The surface our binder covers is built from a stretch of strand and several loops, where aromatic and other nonpolar side chains lie beside a few charged ones. It belongs to a DUF2958 domain-containing protein from an unclassified Chryseobacterium, and the binder is a helical minibinder of 82 residues. Every structure and every change in binding here is computed, not measured.

The target sequence: MKLITETLEARFAETGSQGDEENPLIIARFFNPCGPQTWYATEYDPATRICFGYVTGMGFDEWGSFSIDELEALKLPFGLTIERDCYFEEIRFNDLDE

The starting binder: SPEAEEEARLIAKGEEVLAKLMGMEGPSDADIMAVLEGMTEPEVIALLRAAHVKGAYDEQITKVALKVLRILRKEREAAANQ

Modelled complex:
């Protein structure tokens, strides 16, 4: 599944860096439909296709970078893939009720 | 369009089944299997999505739904080979 649409790319570019934000805006959510893993993206670099954000369900929850190319390449059972949450609405990190 | 209507039906089905499962207290894997009985592969996938976007990740529901998908896929593949 395509994780970064043209709309999302434009939204990430409009928002820019959030390194100075104590309560950054979460712009997109990706999830593993077969397990607990979730990727909340706050920043995206289209040149490298690397996001920065908050990752949960890996046995730990932490901020870090993740590759969109790597996520799009993951093959899950039954022909499933990592999915973009199409119902996700932008939310500040501190309002995230995970 | 027929495709949009089917997608809306699947979303509604996944939400309906999720609500039923979340209303159960301490269900066994067999109890969950019984609720999923008669569902199609697209409907079980819709439940998985609903559980990840409409509710918190539930390990038991996810495990049982994946088991049901394995059964349904094997049945479909067997039917296609006959």
């Amino acid at each position: 599944m395509k994780l970064i649409t043209e709309t999302l790319e434009a939204r990430f570019a409009e928002t820019g860096s959030q390194g100075d934000e104590e309560n950054p805006l979460i712009i997109a959510r990706f999830f593993n439909p077969c397990g607990p893993q979730t990727w909340y993206a706050t920043e995206y670099d289209p040149a490298t296709r690397i996001c920065f954000g908050y990752v949960t369900g890996m046995g730990f929850d932490e901020w870090g970078s993740f590759s969109i190319d790597e996520l799009e390449a993951l093959k899950l059972p039954f022909g499933l893939t990592i999915e973009r949450d199409c119902y996700f609405e932008e939310i500040r990190f501190n309002d995230l009720d995970e | 369009s027929p495709e949009a209507e089917e997608e809306a039906r699947l979303i509604a089905k996944g939400e309906e089944v999720l609500a039923k499962l979340m209303g159960m207290e301490g269900p066994s894997d067999a109890d969950i299997m019984a609720v999923l009985e008669g569902m199609t592969e697209p409907e079980v996938i819709a439940l998985l999505r609903a559980a990840h976007v409409k509710g918190a990740y539930d390990e038991q529901i996810t495990k049982v739904a994946l088991k049901v998908l394995r059964i349904l896929r094997k049945e479909r593949e067997a039917a296609a080979n006959q």

From helix 3 of the binder, I45 rests on target L80, R49 pairs with target E83, and H52 and V53 meet target F31. The binder's Y57 follows in a loop, and helix 4 lies against target C34 and F78. We compare each mutation with the parent, the best design so far.

Trial 1 is I11→M, in helix 1, and its predicted interface is better than the parent's. Isoleucine only grazes target Y87, whereas methionine settles against it, as does the binder's K54 now. The longer, flexible side chain plausibly reaches the ring more easily. We carry M11 forward.

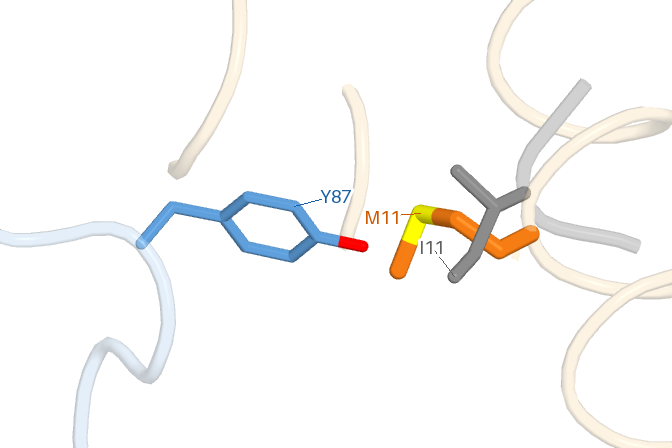
I11→M beside target Y87, with the old side chain in gray, the new one in orange and the target in blue. Here and below, any dashes link polar atoms that lie close in one sampled model; the text goes by what most predictions agree on, which may be fewer bonds.

In trial 2, introducing L66→A into helix 4 lowers the predicted affinity. Leucine lies against target C34 and F78; alanine meets target L80 instead, and the binder sits differently. The leucine's bulk may help hold the helix in place.

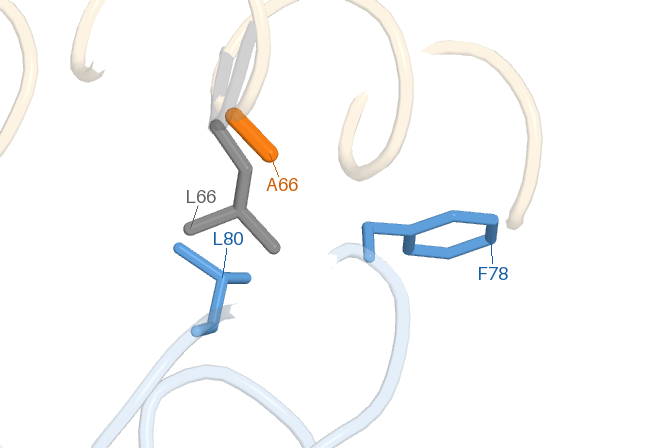
L66→A with target F78 and L80, the old binder laid onto the new pose.

Trial 3 is V53→N, in helix 3, and the expected affinity sinks far below the parent's. Valine touches target F31, D85 and Y87. Asparagine keeps only Y87, which the binder's K54 no longer reaches. A polar amide is probably a poor fit between two aromatic rings.

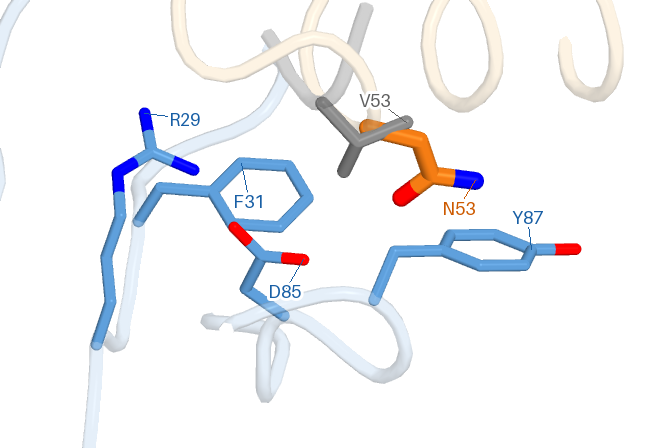
V53→N among target R29, F31, D85 and Y87.

Trial 4, E15→D in helix 1, gives a modelled interface worse than the parent's. Neither acid keeps a consistent hold on the target. The binder's K54 loses target Y87, but the contacts do not explain why shortening residue 15 should matter.

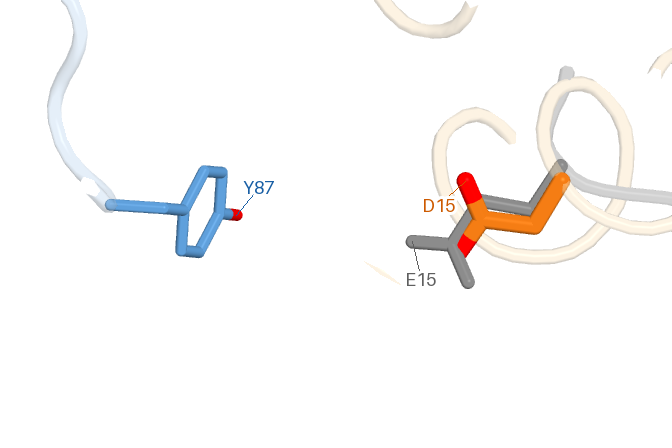
E15→D, shown with target Y87.

In trial 5, putting L69→Q into helix 4 sharply reduces the computed affinity. Leucine leans on target F78, while the glutamine variant cannot be placed reliably on the target. We can only infer that the ring prefers a nonpolar neighbour.

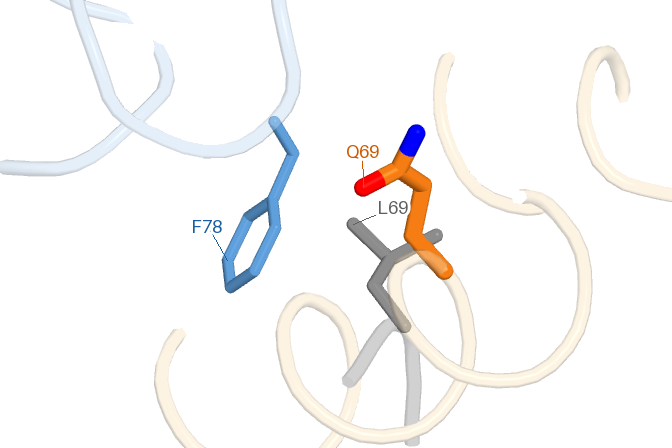
L69→Q, shown with target F78.

With H52→M in helix 3, trial 6, predicted affinity falls far below the parent's. Histidine touches target F31 and P33 and hydrogen-bonds to the backbone of target N32 and G35, while its own backbone bonds to target R29. Methionine retains only F31 and R29, and the binder's K54 leaves target Y87. Perhaps a long side chain fits poorly against this loop.

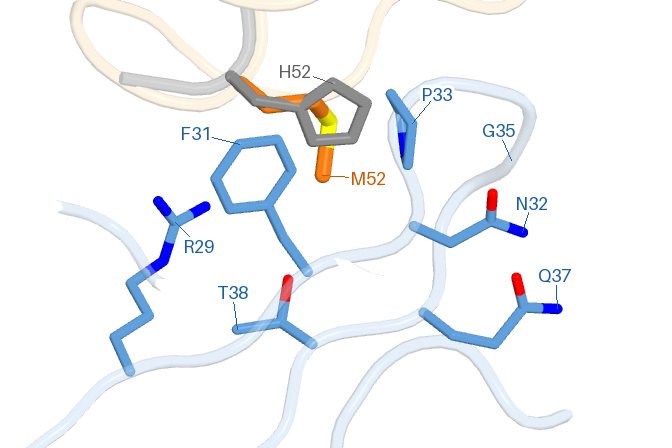
H52→M among target residues including R29, F31, N32, P33 and G35.

Trial 7 is R49→H, also in helix 3, and the computed interface is far worse than the parent's. Arginine lies along target E83 and forms a salt bridge with it; with histidine, no dependable binding arrangement emerges. Shorter and mostly uncharged, histidine is unlikely to replace that pairing.

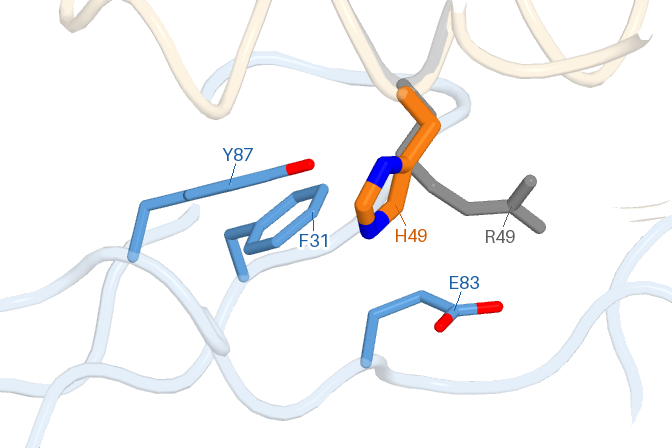
R49→H with target F31, E83 and Y87.

In trial 8, introducing L69→F greatly weakens predicted binding. Phenylalanine still meets target F78, and the binder's R73 gains a hydrogen bond to that residue's backbone. Yet binder R49 no longer fits closely against target E83, nor binder K54 against target Y87. The larger ring may nudge the binder at the expense of helix 3.

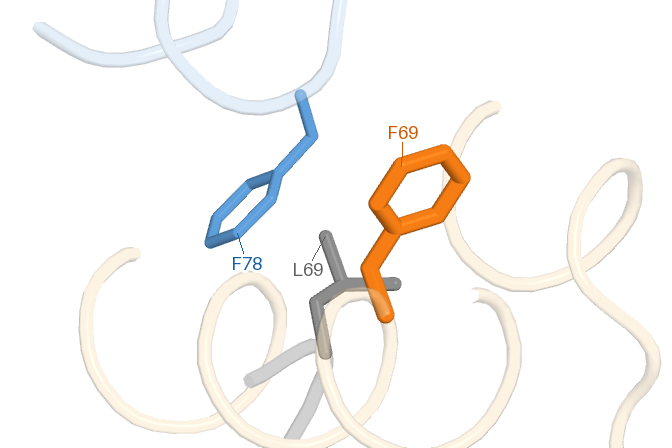
L69→F beside target F78.

Trial 9 is H52→Y, and modelled affinity drops far beneath the parent's. Of the histidine's contacts, tyrosine keeps only target F31, with none of the hydrogen bonds. Binder V53 also loses target D85, and binder K54 loses target Y87. This ring is probably too big for the site.

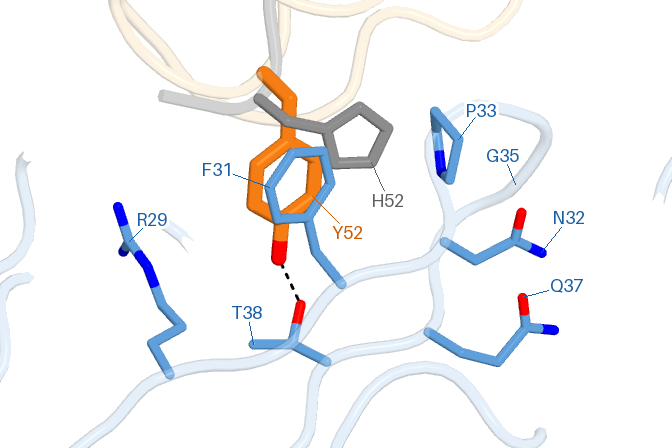
H52→Y among target residues including R29, F31, N32, P33 and G35.

For trial 10, Y57→K in the loop after helix 3, the predicted interface is much poorer than the parent's. Tyrosine covers target G35 and P36; lysine trades both for a salt bridge with target E98. A flat ring suits the surface of glycine and proline, and the charge pair apparently cannot compensate for it.

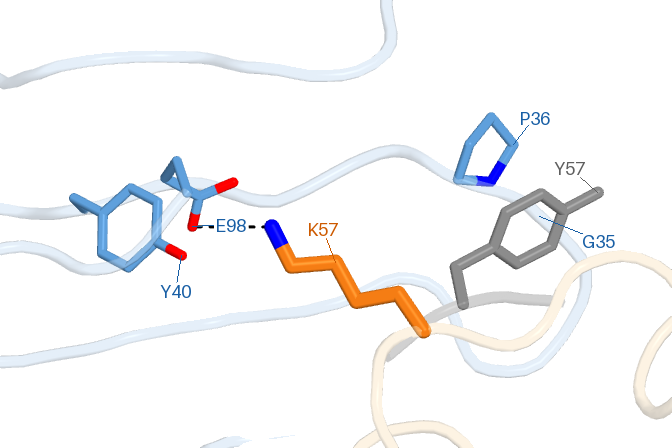
Y57→K with target G35, P36, Y40 and E98.

In trial 11, introducing R73→E into helix 4 raises the predicted affinity. Both side chains rest on target F78, so the contacts do not explain the gain. Glutamate might ease repulsion among this helix's many positive charges, though that is conjecture. E73 joins M11 in the parent.

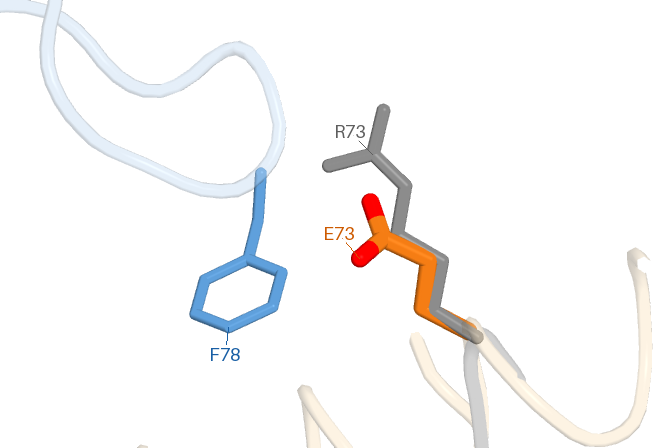
R73→E beside target F78.

Trial 12 brings L66→A to this new parent, and expected affinity sinks far below it. Alanine keeps target F78 but gives up target C34. Binder V53, K54 and E73 also lose target D85, Y87 and F78, respectively. In both backgrounds, then, the leucine seems to help seat the binder.

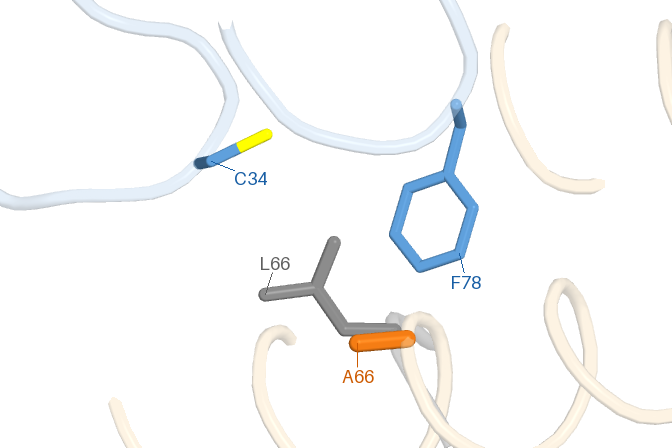
L66→A with target C34 and F78.

Trial 13, R49→N, has a modelled interface far worse than the parent's. Asparagine touches target F31, but the salt bridge to target E83 is gone, as is the contact between binder K54 and target Y87. Both replacements at 49 suggest that arginine's reach and charge matter.

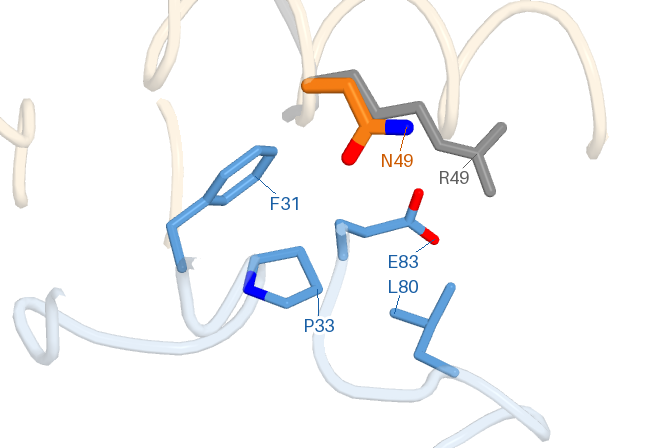
R49→N among target F31, P33, L80 and E83.

In trial 14, the mutation E73→D decreases the computed affinity. Glutamate lies against target F78, which aspartate scarcely reaches. The charge is the same, so the missing methylene is the likely cause.

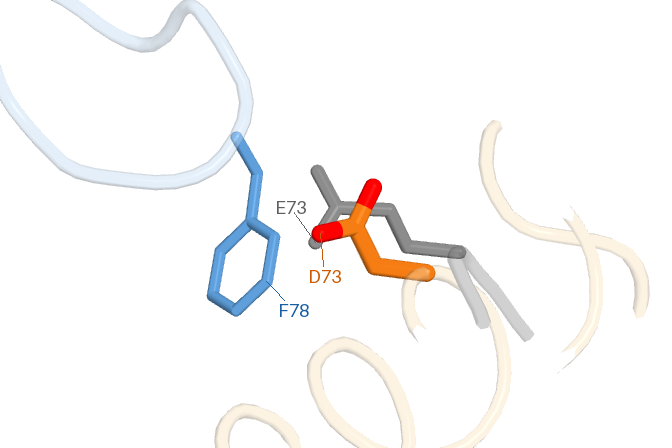
E73→D beside target F78.

With Y57→D in trial 15, predicted affinity falls far short of the parent's. Tyrosine lies over target G35 and P36, but this variant has no trustworthy placement from which to read contacts. Since either charge fares badly at 57, loss of the ring is a plausible common cause.

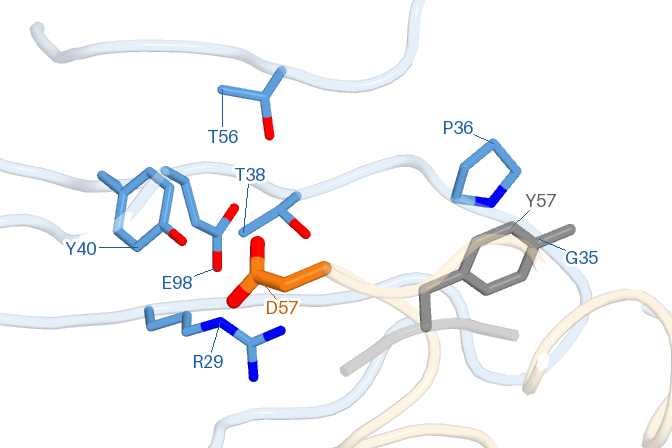
Y57→D laid onto the earlier design's pose, with target residues including G35, P36, Y40 and E98.

Trial 16 is H52→S, and its predicted interface is about equal to the parent's. Serine keeps the backbone bond to target R29 and the contact with target F31, but loses target N32, P33 and G35. Binder V53 and K54 lose target D85 and Y87, respectively. Methionine keeps the same two partners and fares far worse, so contacts alone cannot explain this; a small residue may simply avoid crowding. The parent retains H52.

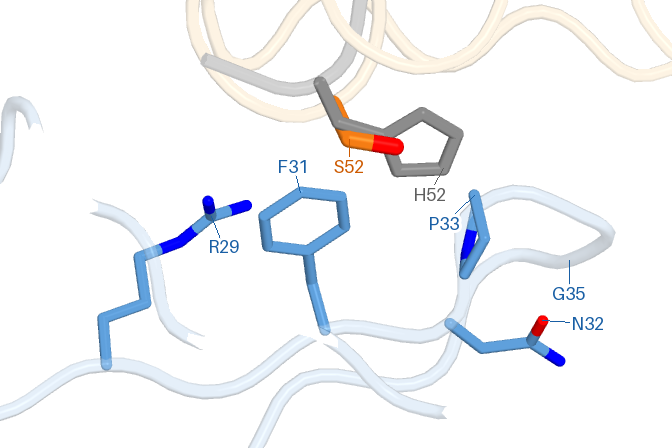
H52→S among target R29, F31, N32, P33 and G35.

In trial 17, introducing R70→A into helix 4 increases the expected affinity. Alanine touches target F78 just as arginine does, so the contacts give no clear reason. A methyl group may supply enough nonpolar surface while favoring the helix and sparing the cost of ordering a long side chain. We keep A70.

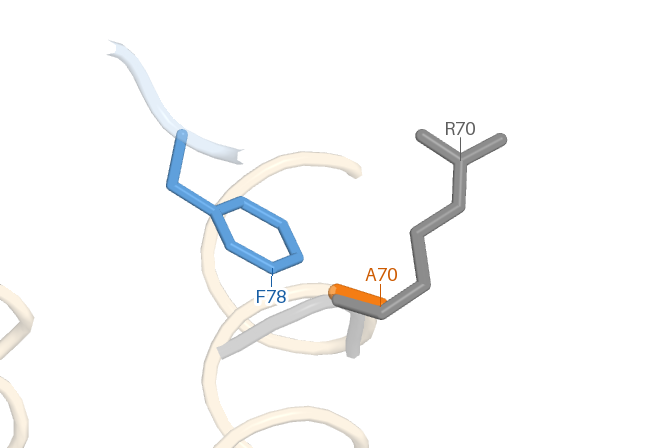
R70→A beside target F78.

The best design overall is therefore I11→M + R73→E + R70→A. It ranks far above the start in predicted binding, and its interface is modelled with confidence.

Its sequence: SPEAEEEARLMAKGEEVLAKLMGMEGPSDADIMAVLEGMTEPEVIALLRAAHVKGAYDEQITKVALKVLAILEKEREAAANQ

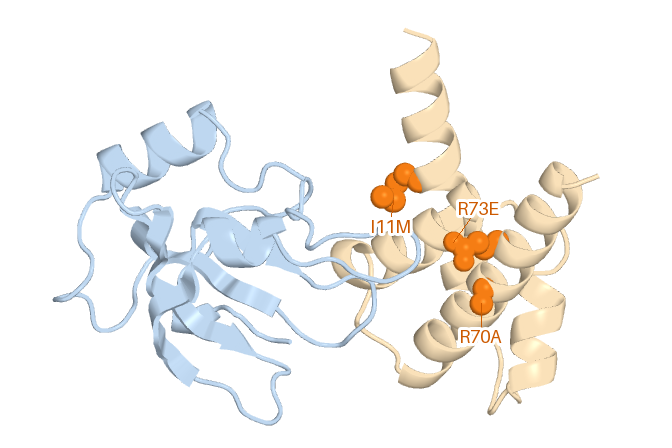
The whole final complex, with the target in pale blue, the binder in pale orange and the side chains that differ from the start as orange spheres.

So what does this target want from a binder? On helix 3 and the following loop, the predictions favor a long, positive R49 for target E83, a compact, nonpolar V53 for target F31 and Y87, and an aromatic Y57 over target G35 and P36. Binder position 52 takes histidine or, about equally well, serine. Around target F78, they favor leucines at binder positions 66 and 69, alanine at 70 and glutamate at 73, while methionine at 11 reaches target Y87.

In the binder, the predictions argue against methionine or tyrosine at 52, polar amides at 53 or 69, phenylalanine at 69, a charge in place of the ring at 57, and shortening E15, R49, L66 or E73.